# Fitting an antibody Fv to a HicA family toxin

The surface this antibody Fv covers is a patch of helices bordered by a short stretch of strand and several loops. It belongs to a bacterial HicA family toxin from a type II toxin-antitoxin system. All structures and outcomes here are computed, with each design judged at its modelled interface, and none is measured.

Target: MTSVEKLFDRFLNCPSGLRYVEIERVLIYVGFQKILAKGSHVKFKHCNLKSDLIIPVHGNDCKSFYKIYVAKIVKKLMYEKSKK

Starting Fv: VH: DVQLQESGPSLVKPSQTLSLTCSVTGDSKKLFLWSWIRKFPGNRLEYMGFVNFFGKSIYNPSLKSRISITRDTSKNQYYLDLNSVTTEDTATYYCANPILGYWGQGTLVTVSA VL: DIVLTQSPATLSVTPGNSVSLSCRASQSVDENLHWYQQKSHESPRLLIKYASESASGIPSRFSGSGSGTDFTLSINSVETEDFGMYFCQQLVSKPYTFGGGTKLEIK

Co-folded model of the target and the binder:
């Protein structure tokens, strides 16, 4: 199991335990495209999502509730795939 | 633990469609992206496109009018169709997940009359 | 598309010496850049992940550095098995483009 696969498992189970850079690696791994946003905000796009994902980043990290929110979005993507 | 293997014809005539299959075995449920990448004579790599876990395909704009990448999840197979080939399409074709570093062995396809 | 420019195109080196290979991106990719090695008749082999992290099973003589637009792959004490092609790849914007490659050859 690769290091990003291990990060993905941790991300699903305890996203608040990851640093922002680890969250970013998971998002790229599951198919998000990173877009630079204005100021401290980082934007991600996914071709299967209608809305962009925006994460405020300060001091090389983001607050835990954004990590949890991002994990909910990814879990929703996984759930919608499983309905098919 | 993931194995990728390309299969298909090694020789295709100009103007025909090149069709390749990627068969995936092993623990593949954590793969989110299946790419086709080709290496030309002279060692240049070209990223052709992918199909993702959710069924969306994205193509290199240089190939968009000619390329189709699809999947059959029940067979764990991923397909490349490249239409209207010319001798310039002669290359070694790989299926891959380059984010994780998984690559098939590659298959050489020669386009010749 | 993000264009990756690798230099030099060819690098001749005597085994035992150290070298550095350059990859420059047309726009920032932050740390989202992989380095691949490809020897003749082999599939690409992931060497360095995310600009600076060694992939599994890669000898310690390979290292990566850089962020943003300028990236370097360093090979300390080149061995004869290291000759071949080296490619950088960005993971930020689709399509996930490759650089043109650097051929490492014996001097």
């Amino acid at each position: 199991m690769t290091s990003v696969e291990k990060l993905f498992d941790r991300f699903l189970n305890c996203p608040s335990g990851l640093r922002y850079v680890e969250i970013e690696r998971v998002l790229i791994y599951v198919g998000f495209q990173k877009i630079l946003a204005k100021g401290s905000h980082v934007k991600f796009k996914h071709c299967n999502l209608k809305s962009d994902l925006i994460i405020p980043v300060h001091g090389n990290d983001c607050k835990s509730f954004y990590k949890i929110y991002v994990a909910k979005i990814v879990k929703k993507l996984m759930y919608e795939k499983s309905k098919k | 633990d993931v194995q990728l293997q390309e299969s298909g014809p090694s020789l295709v005539k100009p103007s025909q469609t090149l069709s390749l299959t990627c068969s995936v075995t092993g623990d593949s449920k954590k793969l989110f992206l299946w790419s086709w990448i080709r290496k030309f004579p002279g060692n240049r790599l070209e990223y052709m496109g992918f199909v993702n876990f959710f069924g969306k395909s994205i193509y290199n704009p240089s190939l968009k009018s000619r390329i189709s990448i699809t999947r059959d999840t029940s067979k764990n197979q991923y397909y490349l169709d490249l239409n209207s080939v010319t001798t310039e399409d002669t290359a070694t074709y790989y299926c891959a997940n380059p984010i994780l570093g998984y690559w098939g062995q590659g298959t050489l396809v020669t386009v010749s009359a | 598309d993000i264009v990756l420019t690798q230099s030099p195109a060819t690098l001749s080196v005597t085994p035992g010496n150290s070298v550095s290979l350059s990859c420059r991106a047309s726009q920032s990719v932050d740390e989202n850049l992989h380095w691949y090695q490809q020897k003749s008749h082999e599939s690409p082999r992931l060497l360095i992940k995310y600009a600076s992290e060694s992939a599994s099973g890669i000898p310690s003589r390979f290292s990566g550095s850089g962020s943003g637009t300028d990236f370097t792959l360093s090979i300390n004490s080149v061995e004869t098995e290291d000759f071949g092609m080296y490619f950088c790849q960005q993971l930020v914007s689709k399509p996930y483009t490759f650089g043109g490659g650097t051929k490492l050859e014996i001097k």

Numbering runs sequentially along each chain and follows no antibody scheme. Fv residues are marked heavy-chain or light-chain, and unmarked residues are the target's. Each variant is built on and compared with the template, the best design so far.

## Light-chain V92I

Light-chain V92, in CDR-L3, rests against K34 on the target's strand. Computationally, the variant with isoleucine here binds far better than the starting Fv, and it becomes the template.

Light-chain I92 keeps that contact and adds a backbone-to-backbone hydrogen bond with K34. Light-chain K94 gains a backbone hydrogen bond to Q33, and heavy-chain I99 reaches Y29. The larger branched side chain probably seats the loop more snugly along the strand.

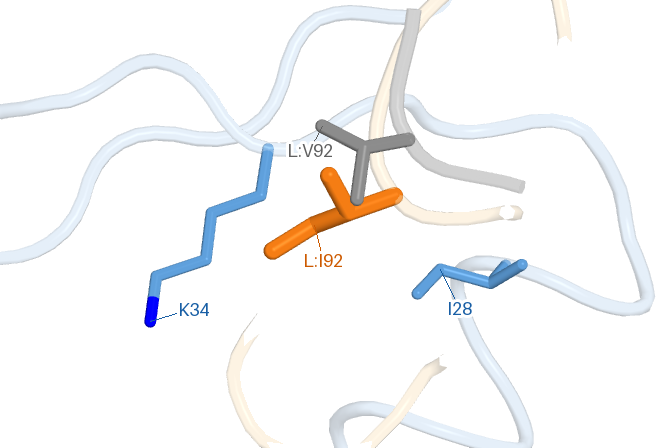
Light-chain V92I beside I28 and K34, with the old side chain gray, the new one orange and target residues blue. Here and below, any dashes link polar atoms that lie close in one sampled model; the text counts only contacts that most of the models share.

## Heavy-chain N52T

Heavy-chain N52, in CDR-H2, hydrogen-bonds to N48. Under N52T, predicted affinity moves downward, so asparagine stays.

Threonine preserves the bond, but its neighbours shift. Heavy-chain F53 trades M78 for L77, and heavy-chain F54 loses H46 and M78. Branching close to the backbone may disturb these aromatics more than new contacts with K81 and G31 can repay.

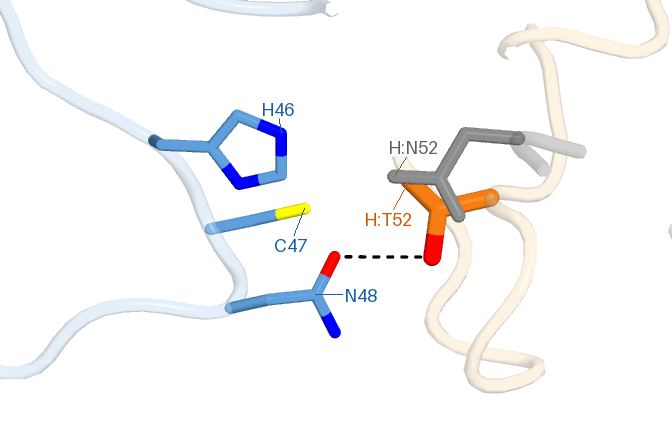
Heavy-chain N52T with H46, C47 and N48.

## Heavy-chain L100I

Heavy-chain L100, in CDR-H3, lies against T2 and Y29. In the model, the isoleucine variant underperforms the template by a wide margin and is dropped.

It still touches Y29 but loses T2, and contacts elsewhere with E5, M78 and Q33 lapse. The two side chains are equally large and greasy, so shape is the likely difference.

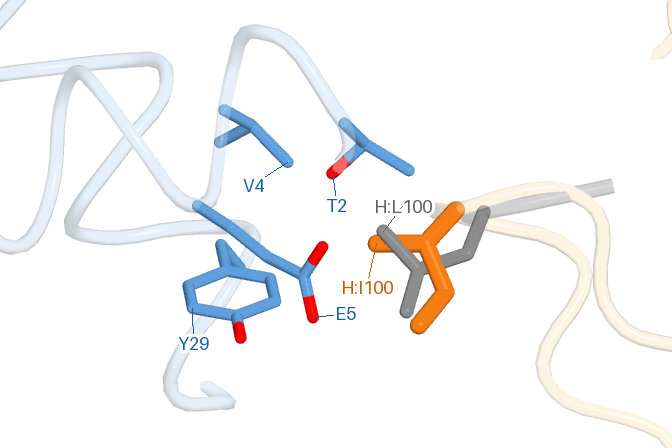
Heavy-chain L100I with T2, V4, E5 and Y29.

## Heavy-chain K30D

Heavy-chain K30, in CDR-H1, forms a salt bridge with D9, touches M1 and E5, and makes a backbone hydrogen bond to Y29. Computed binding with aspartate compares very unfavorably with the template, which keeps its lysine.

The model cannot place this variant reliably. A short acid facing D9 and E5 would presumably turn attraction into repulsion.

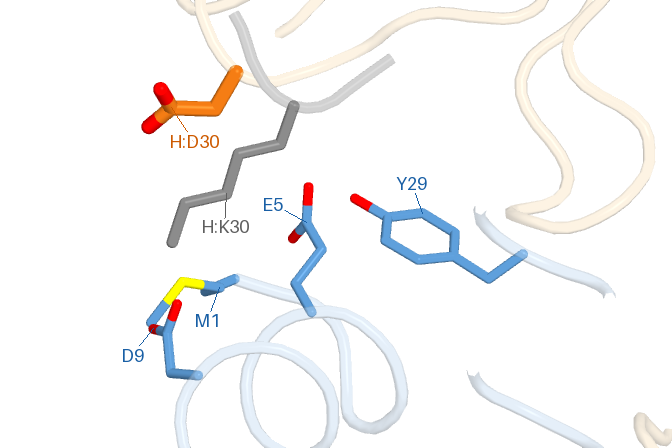
Heavy-chain K30D laid onto the template's pose, with M1, E5, D9 and Y29.

## Light-chain Y50Q

Light-chain Y50, in CDR-L2, leans on R25. With glutamine, predicted affinity falls steeply, and the mutation is discarded.

No dependable binding arrangement emerges. Tyrosine offers arginine a broad ring with a polar tip, which a flexible amide may be unable to imitate.

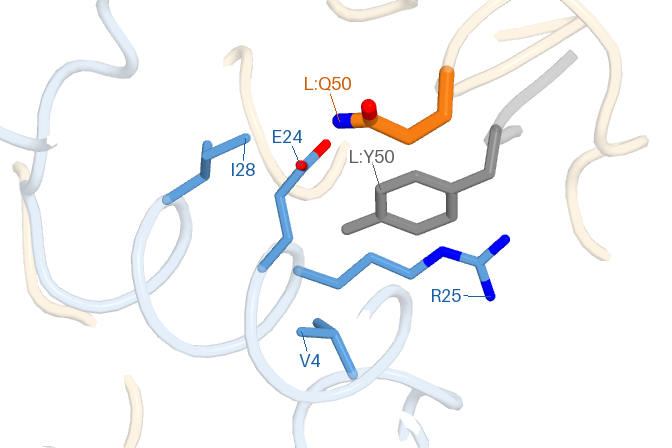
Light-chain Y50Q with V4, E24, R25 and I28.

## Light-chain Y50F

This mutation keeps the ring that meets R25 and removes its hydroxyl. The variant does far worse than the template in the prediction, so tyrosine remains.

Phenylalanine still contacts R25, and the only loss is between heavy-chain F53 and M78. The hydroxyl seems to matter, but the contacts do not show why.

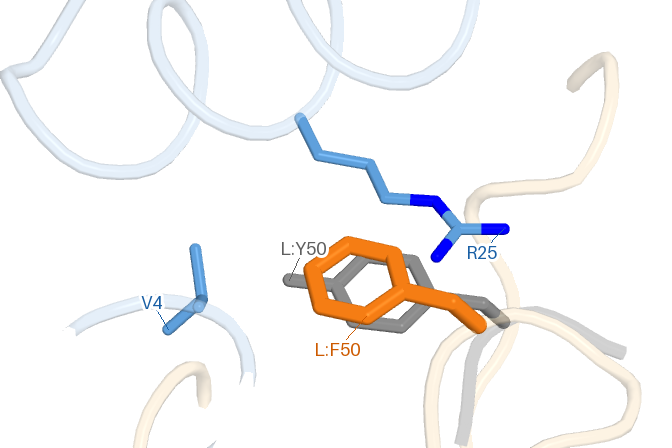
Light-chain Y50F with V4 and R25.

## Heavy-chain F32P

Heavy-chain F32, in CDR-H1, nestles among F8, Y29, V30 and M78. Computationally, the proline variant binds much less favorably than the template and is set aside.

Its position on the target is uncertain. Proline probably leaves this hydrophobic hollow unfilled, and it may also bend the loop.

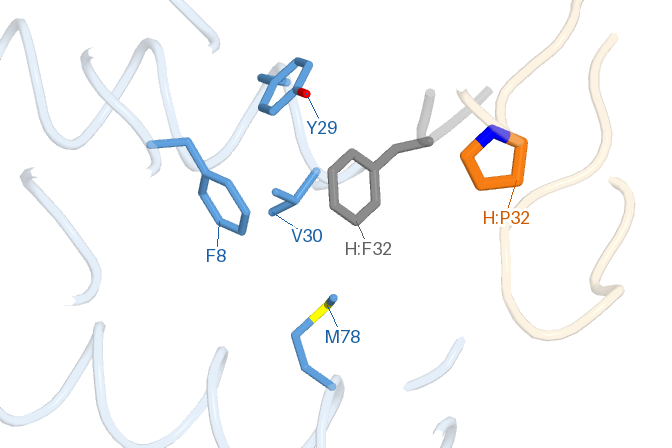
Heavy-chain F32P laid onto the template's pose, with F8, Y29, V30 and M78.

## Heavy-chain L100A

Here the leucine touching T2 and Y29 shrinks to a methyl side chain. Modelled affinity drops sharply, and the template stands.

Alanine only grazes T2 and V4 and no longer reaches Y29, while heavy-chain F32 and F54 both lose M78. Together with the isoleucine result, this suggests that the site needs both leucine's reach and its shape.

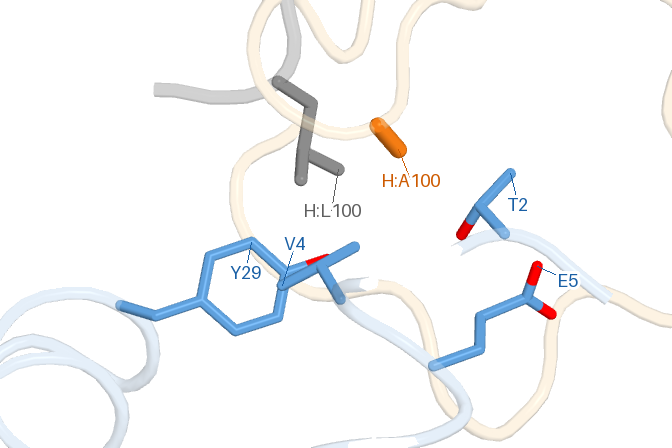
Heavy-chain L100A with T2, V4, E5 and Y29.

## Light-chain Y50D

Aspartate puts a negative charge in place of the tyrosine lying against R25. This variant is predicted to fall far short of the template and is not kept.

The model finds no trustworthy placement for it. An opposite charge, like an amide or a bare ring, apparently cannot replace the whole tyrosine.

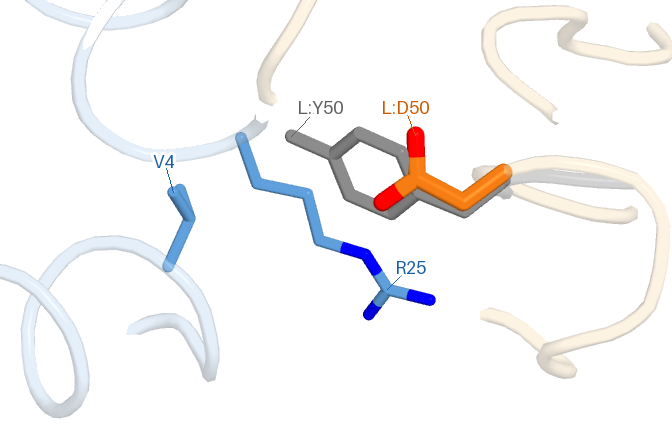
Light-chain Y50D laid onto the template's pose, with V4 and R25.

## Light-chain K49Q

Light-chain K49, a framework residue, hydrogen-bonds to S3. Computationally, the glutamine variant binds comparably to the template, which is left unchanged.

Glutamine just brushes T2 and S3, and heavy-chain F53 and F54 lose M78. The bond to S3 therefore seems to contribute little, and those M78 contacts can evidently go without a clear penalty.

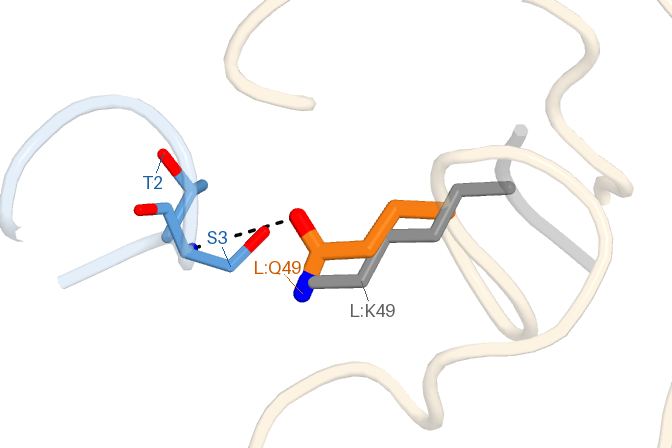
Light-chain K49Q with T2 and S3.

## Light-chain I92A

Light-chain I92 lies against K34 and pairs with its backbone. Under I92A, predicted affinity moves far downward, so isoleucine is retained.

The modelled complex becomes unreliable. Alanine could make the same backbone bond, so side-chain bulk is probably what holds the loop in place, consistent with the order of isoleucine, then valine, then alanine.

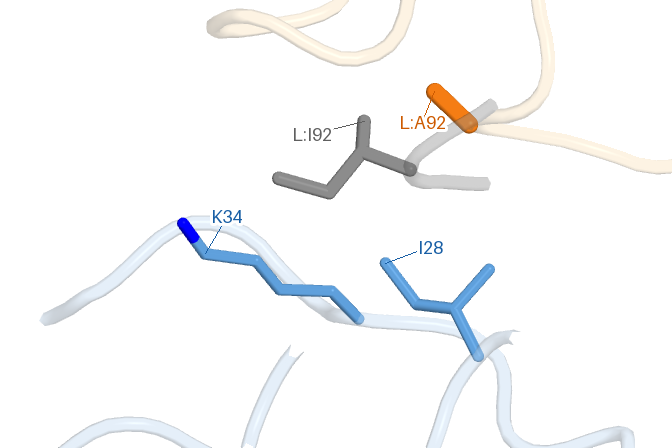
Light-chain I92A with I28 and K34.

## Heavy-chain F54W

Heavy-chain F54, in CDR-H2, sits among H46, N48, L77, M78 and K81. The tryptophan variant outperforms the template in the model and takes its place.

Tryptophan keeps these neighbours and adds a hydrogen bond to the backbone of L77, while heavy-chain F53 gains a backbone hydrogen bond to K81. The indole likely suits this partly polar site because it combines a wide ring with an NH donor.

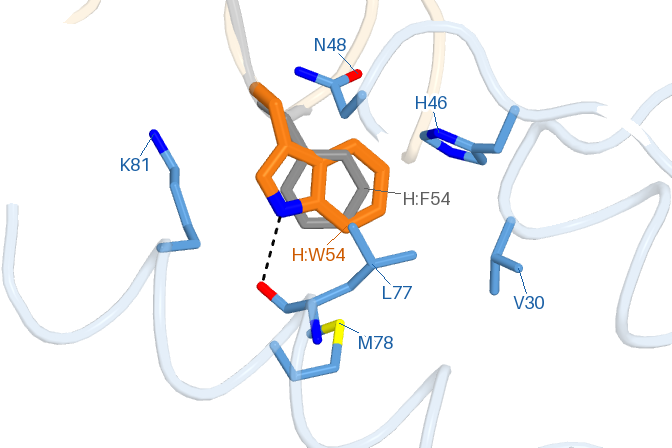
Heavy-chain F54W with V30, H46, N48, L77, M78 and K81.

## Light-chain K94S

Light-chain K94, in CDR-L3, makes a backbone hydrogen bond to Q33. Computed binding with serine compares favorably with the template, and the mutation is carried forward.

The backbone bond survives, light-chain Y96 now hydrogen-bonds to Q33, and heavy-chain F50 meets C47. These gains appear to outweigh the loss of the M78 contacts of heavy-chain F53 and W54 and the new bond to K81. A small side chain may let its neighbours approach the target.

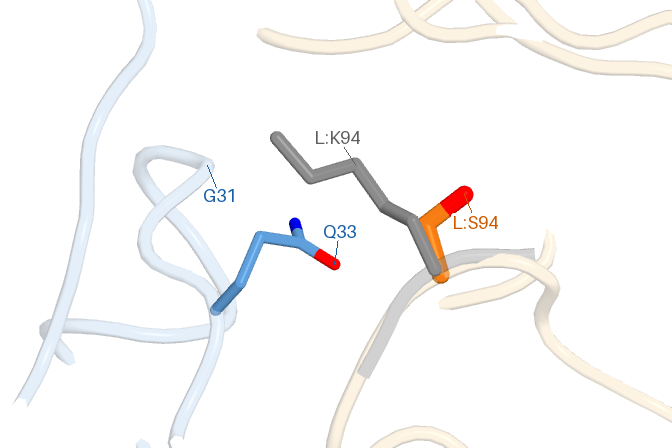
Light-chain K94S with G31 and Q33.

## Light-chain S94E

Glutamate replaces the serine that shares a backbone hydrogen bond with Q33. Predicted affinity declines, and serine stays.

Glutamate keeps the bond and lies against Q33, and heavy-chain W54 regains M78, but the contacts of light-chain Y96 and heavy-chain F50 disappear. Since lysine and glutamate both trail serine, length is a likelier obstacle than the sign of the charge.

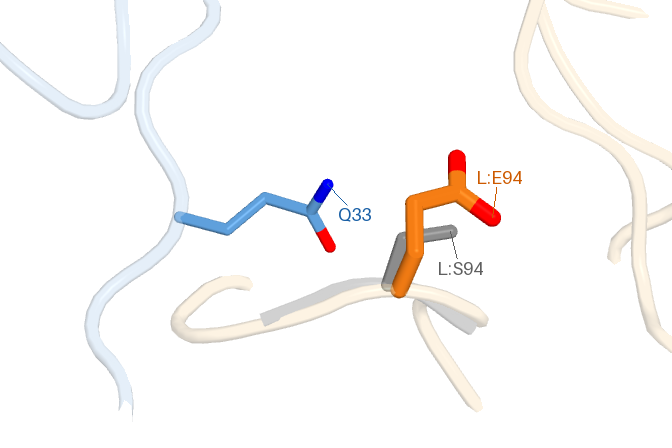
Light-chain S94E with Q33.

## Heavy-chain I58L

Heavy-chain I58, in CDR-H2, touches Q33 and C47. In the model, the leucine variant performs like the template and is not adopted.

Leucine reaches the same residues, which suggests that this site is indifferent to where the side chain branches.

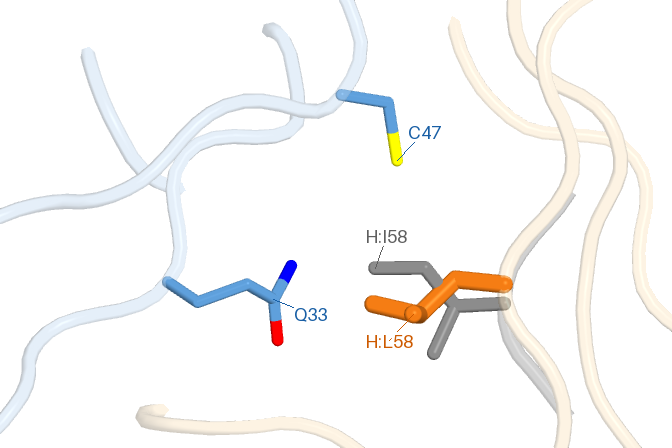
Heavy-chain I58L with Q33 and C47.

## The resulting Fv

The best design carries light-chain V92I, heavy-chain F54W and light-chain K94S. It is predicted to bind far better than the starting Fv, with a confidently modelled interface.

Final Fv: VH: DVQLQESGPSLVKPSQTLSLTCSVTGDSKKLFLWSWIRKFPGNRLEYMGFVNFWGKSIYNPSLKSRISITRDTSKNQYYLDLNSVTTEDTATYYCANPILGYWGQGTLVTVSA VL: DIVLTQSPATLSVTPGNSVSLSCRASQSVDENLHWYQQKSHESPRLLIKYASESASGIPSRFSGSGSGTDFTLSINSVETEDFGMYFCQQLISSPYTFGGGTKLEIK

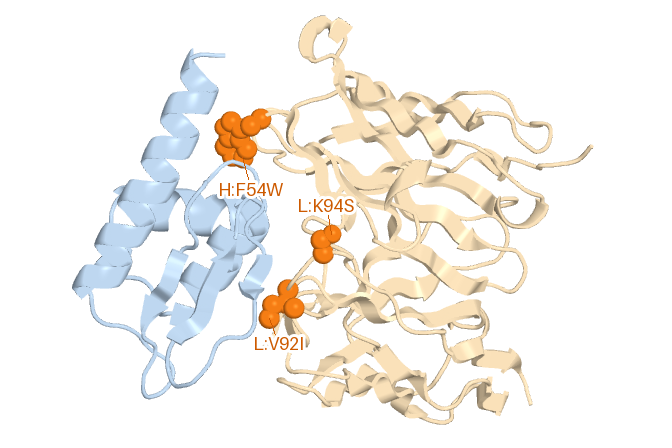
The whole final complex, with the target pale blue, the Fv pale orange and side chains that differ from the start as orange spheres.

## What this target wants

On the helices, the predictions favor phenylalanine at heavy-chain 32 for the hydrophobic hollow, leucine at heavy-chain 100 against Y29, lysine at heavy-chain 30 opposite D9, and tyrosine at light-chain 50 against R25. Near N48 and L77, they favor asparagine at heavy-chain 52 and a large aromatic donor, tryptophan, at heavy-chain 54. Along the strand, they favor backbone hydrogen bonds supported by bulky isoleucine at light-chain 92 and small serine at light-chain 94. Light-chain 49 and heavy-chain 58 tolerate the substitutions tried.

The modelled results argue against an acid facing D9, smaller side chains at the hydrophobic anchors, and long charged ones at light-chain 94. Conservative swaps also need care, since isoleucine at heavy-chain 100 and phenylalanine at light-chain 50 each carry a large predicted cost.